Designing a minibinder against a grass GDSL esterase/lipase

The target is a GDSL esterase/lipase from the grass family, Poaceae, and the sequence may cover just one domain.

Target sequence: MRTMTAMAAALLLLAAAQAQARADPACYPRVFSFGDSLADTGNLLYLYGNDSYEAATRLPYGETYFHRATGRFSNGRLIVDFIAEALGLPFVPPYLSGRSAEDFAGGANFAVGGATALSPDFFWENGVPAFRADTVHLDMEMGWFRDLLGLLCPGDVADCMDMVSKSLFLVGEIGGNDYNLPLFYGVPFEKIHTFTPSIIAKISSTIAELVELGAKTLLVPGNLPIGCIPAYLTTNFLWMSWKICESFIMVW

Starting binder, 65 residues: GLRIERTDDGSLLIVLDDDGKNVIKVTPPPDDESNIIFIFPTDDEVITIEVIHSPDGVDVTVYRS

The site includes an exposed strand around target L218 and V220, a helical patch around I83, and a loop carrying C27 and Y28. The binder lays its fourth strand alongside the target strand. All structures and outcomes here are a model's predictions, not lab results. Each mutant is made from the working design, the best so far, and compared with it.

1. Problem: Suppose we introduce S to T at position 11. What happens to binding? Solution: Predicted binding stays put. Either side chain only grazes target C27, so the extra methyl seems to have little to grip. The starting binder remains the working design.

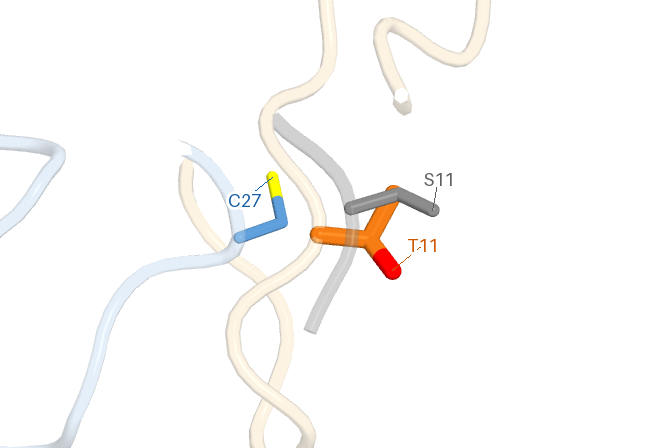
S to T at position 11 near target C27, with the old side chain gray, the new one orange and target residues blue. Dashes in these pictures mark polar contacts in a single prediction; the discussion ignores those that don't recur across predictions.

2. Problem: How do L to R at position 2 and T to V at position 48 change binding? Solution: They boost predicted binding, and both are carried forward. Neither position touches the target steadily, before or after, so contacts do not explain the gain. Valine may suit the binder's fifth strand, but neither mutation is tested alone.

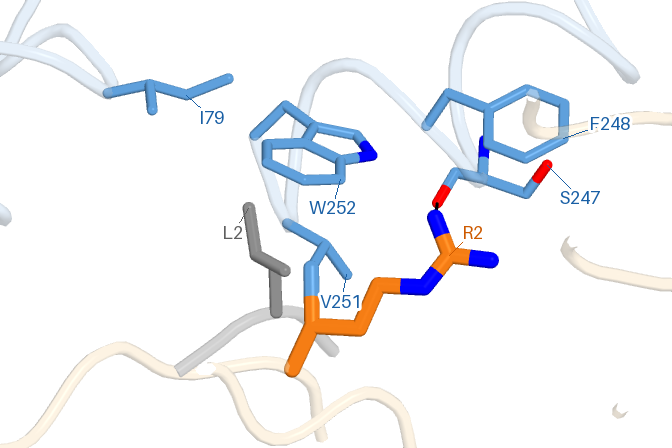
L to R at position 2, with target I79, F248 and W252.

3. Problem: With T to A at position 42, is the binder stronger or weaker? Solution: Neither; the prediction is comparable to before. This loop position has no lasting target contact as threonine or alanine. The mutation is not kept.

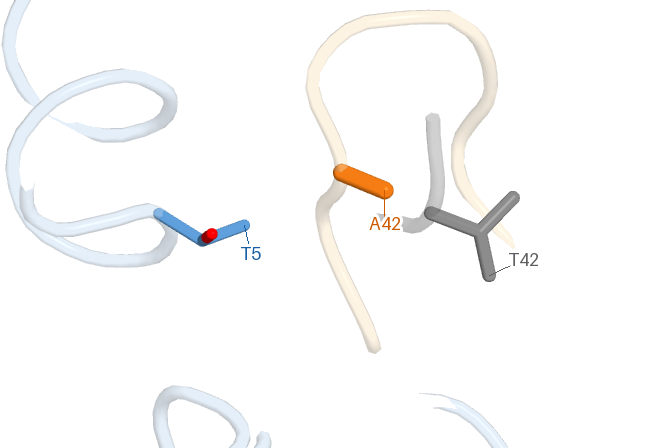
T to A at position 42, with target T5.

4. Problem: What happens to binding with R to Q at position 2, L to Q at 12, I to M at 14 and I to V at 37? Solution: Predicted binding falls sharply, and the mutant is dropped. Binder L12 rests against target I83 and L87, whereas Q12 merely brushes C27. Binder Q2 skims target I79, M14 loses a faint touch on L219, and V37 keeps the strand's backbone hydrogen bonds. The pose shifts: binder I4 and V26 lose target F82 and Y28, while R6 bonds to the backbone of A86 and L13 meets L87. Taking a hydrophobic side chain off the greasy helical patch is a plausible cause, though it is not isolated.

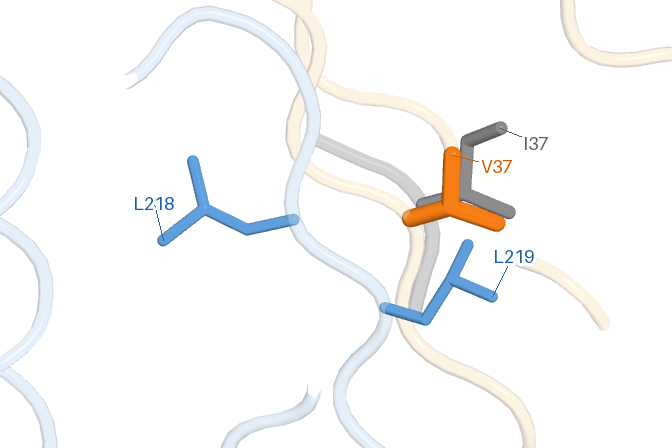
I to V at position 37, with target L218 and L219.

5. Problem: How does S to V at position 34 change binding? Solution: It boosts predicted binding and joins the working design. Both residues sit on the fourth strand against target V211 and K216. Valine favors strands and probably suits V211 and the lysine's hydrocarbon stem better than a hydroxyl does. The gain comes even though binder I4 loses target F82, and binder I36 and F38 lose I207.

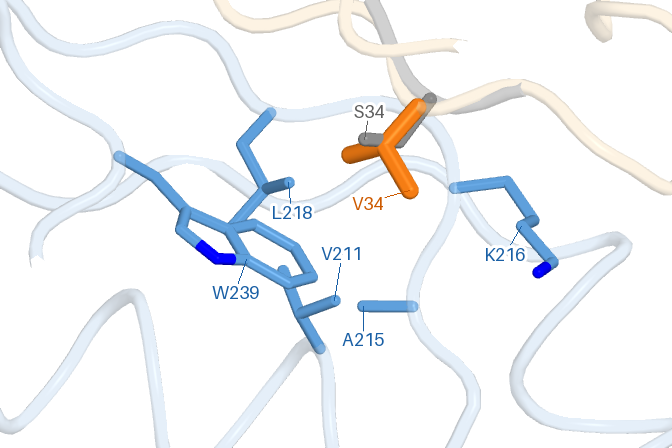
S to V at position 34, with target V211, K216 and L218.

6. Problem: Do E to Q at position 5 and I to L at position 14 make a stronger or weaker binder? Solution: Neither, by the prediction. Position 5 still just brushes target A86. Position 14 gives up its slight touch on L219, while binder I4 regains target F82. These marginal changes are not kept.

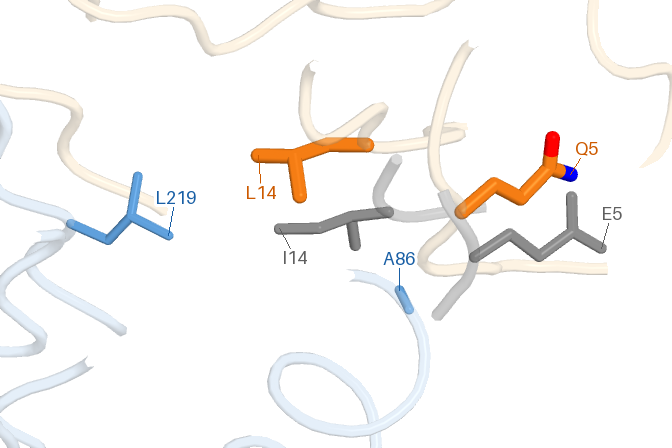
E to Q at position 5 and I to L at 14, with target A86 and L219.

7. Problem: Suppose we introduce H to I at position 53. What happens to binding? Solution: Predicted binding stays put. Neither residue at this fifth-strand position holds a target contact. Binder F40 and V60 pick up target F248 and F237 without evident benefit, and the working design stands.

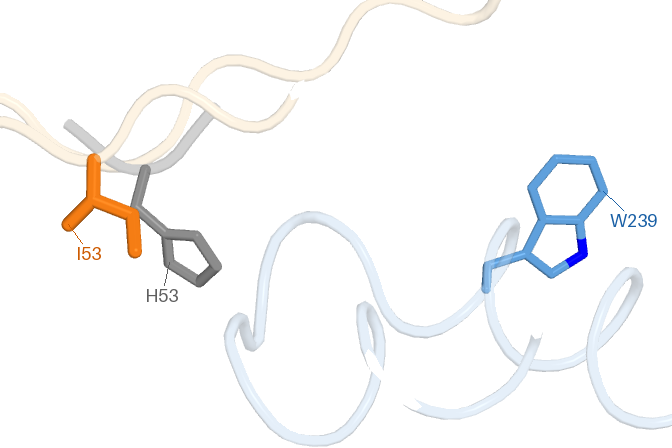
H to I at position 53, with target W239.

8. Problem: How do I to A at position 14 and V to L at position 34 change binding? Solution: They erode predicted binding and are discarded. Binder A14 no longer grazes target L219, L34 still meets V211 and K216, and binder I39 gains P221. Alanine might leave a gap within the binder, or leucine might fit the strand less well; the pairing leaves this open.

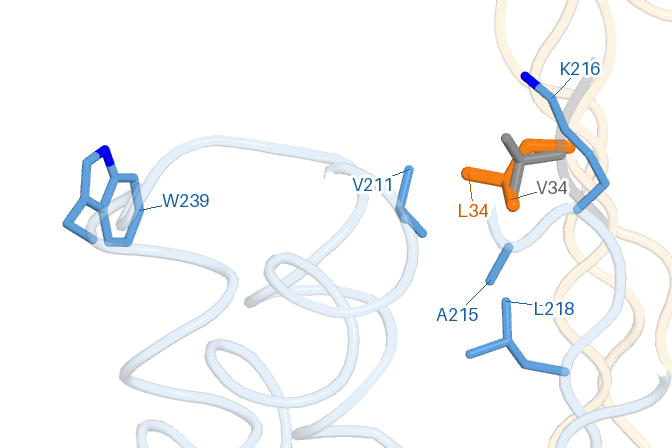
V to L at position 34, with target V211, K216 and L218.

9. Problem: With I to V at position 24, N to L at 35, E to K at 50 and H to I at 53, is the binder stronger or weaker? Solution: Stronger, the model predicts, and all four are carried forward. Binder L35 keeps the backbone hydrogen bonds to target K216 and L218 and adds side-chain packing on T217. Binder F40 also reaches target N223. The other three positions stay out of steady contact, and the mutation at 53 makes little difference alone. Leucine covering the threonine's methyl group is an appealing explanation, but unproven.

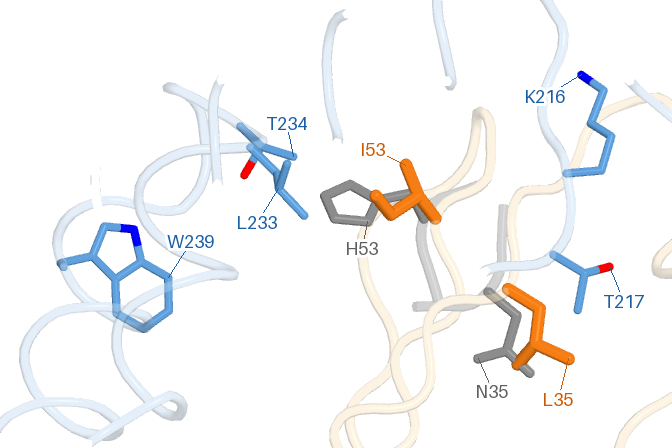
N to L at position 35 and H to I at 53, with target K216, T217 and W239.

10. Problem: What happens to binding with P to N at position 29 and V to I at position 34? Solution: Predicted binding decreases, so neither is kept. Binder N29 trades proline's packing on target K216 for a hydrogen bond to its backbone. Binder I34 retains target V211 and K216, and R6 gains a bond to the backbone of R22. New hydrogen bonds may not repay a floppier loop, or position 34 may prefer valine's smaller size.

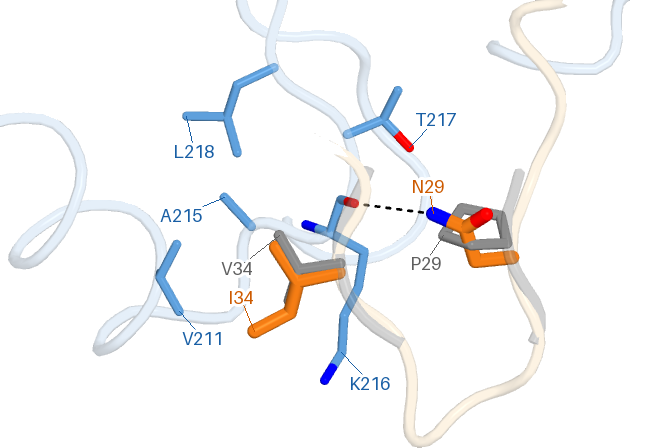
V to I at position 34 and P to N at 29, with target V211, K216 and T217.

11. Problem: How do P to N at position 28, P to Q at 29, L to M at 35 and I to V at 39 change binding? Solution: They erode predicted binding severely, and the mutant is dropped. The model cannot place it reliably, so its contacts are unknown. In the working design, the prolines lie against target C27, Y28 and K216, while binder L35 and I39 pair with the target strand and cover T217 and P221. Losing both rigid prolines may loosen the loop, though any of the four mutations could contribute.

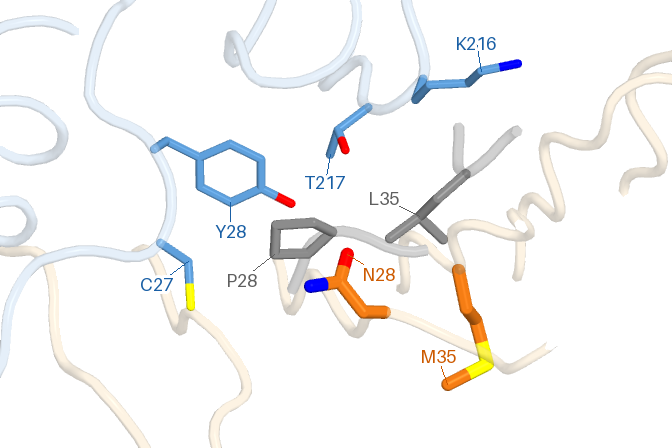
P to N at position 28 and L to M at 35, laid onto the earlier pose, with target C27, Y28, K216 and T217.

12. Problem: Does G to D at position 57 make a stronger or weaker binder? Solution: Neither; predicted binding is comparable. Glycine here on the sixth strand has no steady contact, while aspartate forms a salt bridge with target K243, and binder V62 gains target V251. The charge pair may barely repay the water it displaces. It is not kept.

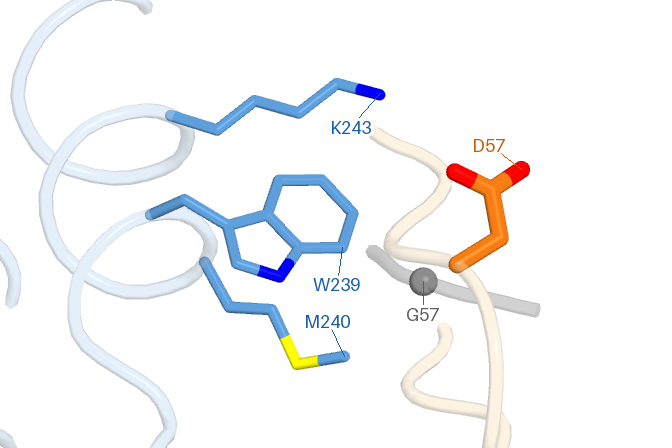
G to D at position 57, with target W239, M240 and K243.

13. Problem: Suppose we introduce V to M at position 58. What happens to binding? Solution: Predicted binding stays put. A glancing contact with target M240 gives way to equally light ones with P230 and S241, suggesting that the longer side chain finds no pocket. Valine stays.

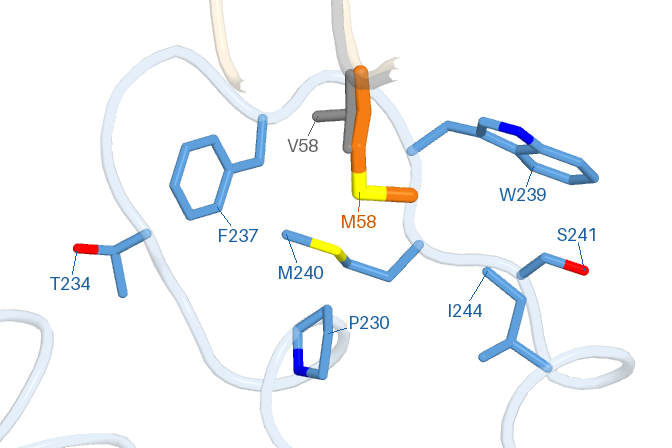
V to M at position 58, with target P230, M240 and S241.

14. Problem: How does I to V at position 49 change binding? Solution: It leaves predicted binding about as is. The shorter side chain loses target F248, and binder F40 loses target N223, so both contacts appear dispensable. The working design keeps isoleucine.

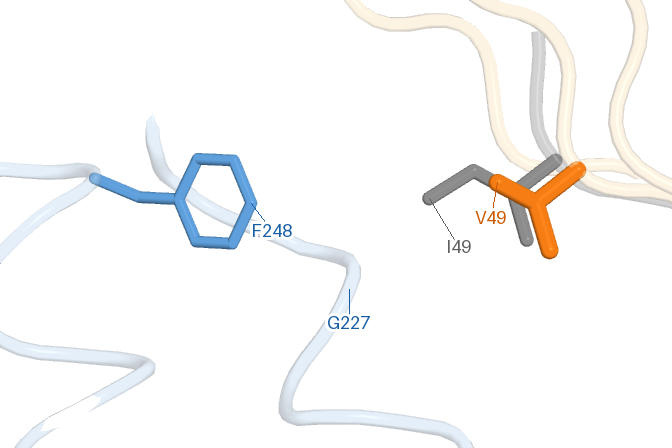
I to V at position 49, with target G227 and F248.

15. Problem: With T to S at position 27, is the binder stronger or weaker? Solution: Neither, according to the model. This loop residue bonds to target Y28 through its backbone, which serine does equally well. Binder F40 again loses target N223. The mutation is not kept.

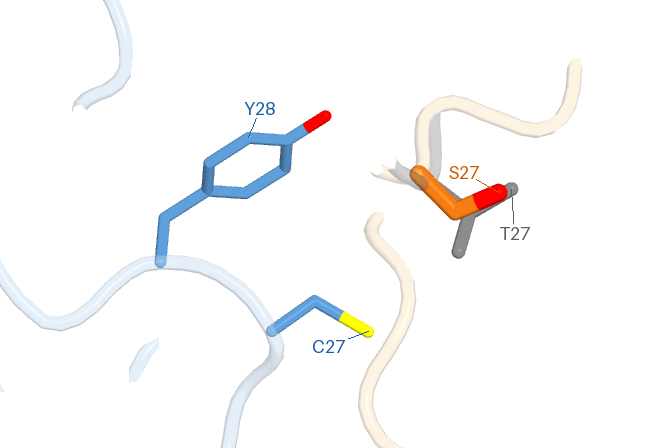
T to S at position 27, with target C27 and Y28.

16. Problem: What happens to binding with E to D at position 5, P to Y at 28, I to M at 39 and V to L at 58? Solution: Predicted binding decreases, and the mutant is discarded. The binder's new tyrosine bonds through its backbone to target Y28 and leans on S165 and K166, giving up proline's packing on C27 and Y28. Binder M39 preserves the strand pairing and the contact with target P221. Binder D5 and L58 only skim target A86 and S241, and I49 gains I244. Losing the proline is a possible cause, but is not tested alone.

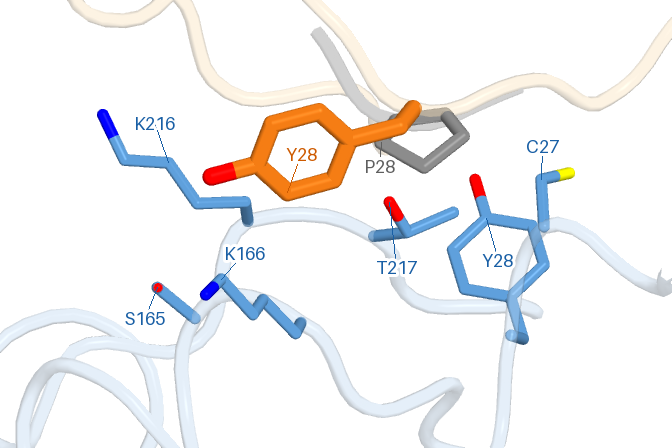
P to Y at position 28, with target C27, Y28, S165 and K166.

The best design overall is mutant 9, carrying R2, V24, V34, L35, V48, K50 and I53. It is predicted to bind far better than the start, with a confidently modelled interface.

Final sequence: GRRIERTDDGSLLIVLDDDGKNVVKVTPPPDDEVLIIFIFPTDDEVIVIKVIISPDGVDVTVYRS

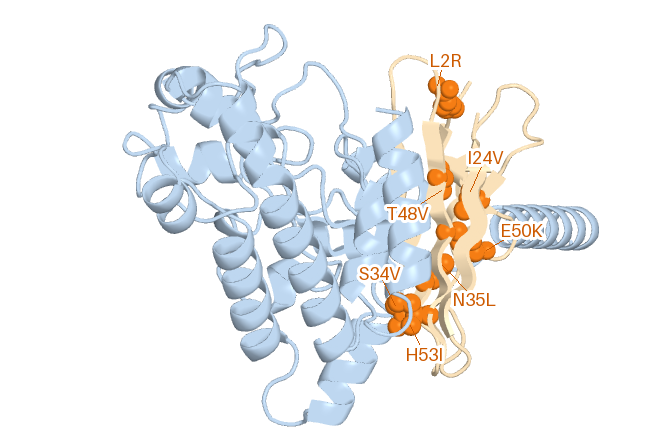
The final complex, with the target pale blue, the binder pale orange and side chains that differ from the start as orange spheres.

The predictions favor a binder that extends the target's sheet, with positions 35, 37 and 39 making backbone hydrogen bonds to target K216, L218, V220 and G222. Hydrophobic side chains suit this strand. Valine at 34, against target V211 and K216, is the only gain traced to a single mutation. Binder L35 covers target T217, while F38 and F40 reach I226. Beside the strand, the favored design keeps I4 and L12 on the helical patch around target I83, and prolines 28 and 29 against target C27, Y28 and K216.

The predictions argue against a polar residue at 12, alanine at 14, anything larger than valine at 34, and replacing those prolines or I39, although each is seen only alongside other mutations. Changes at the rim, even a new salt bridge, bring little predicted benefit on their own.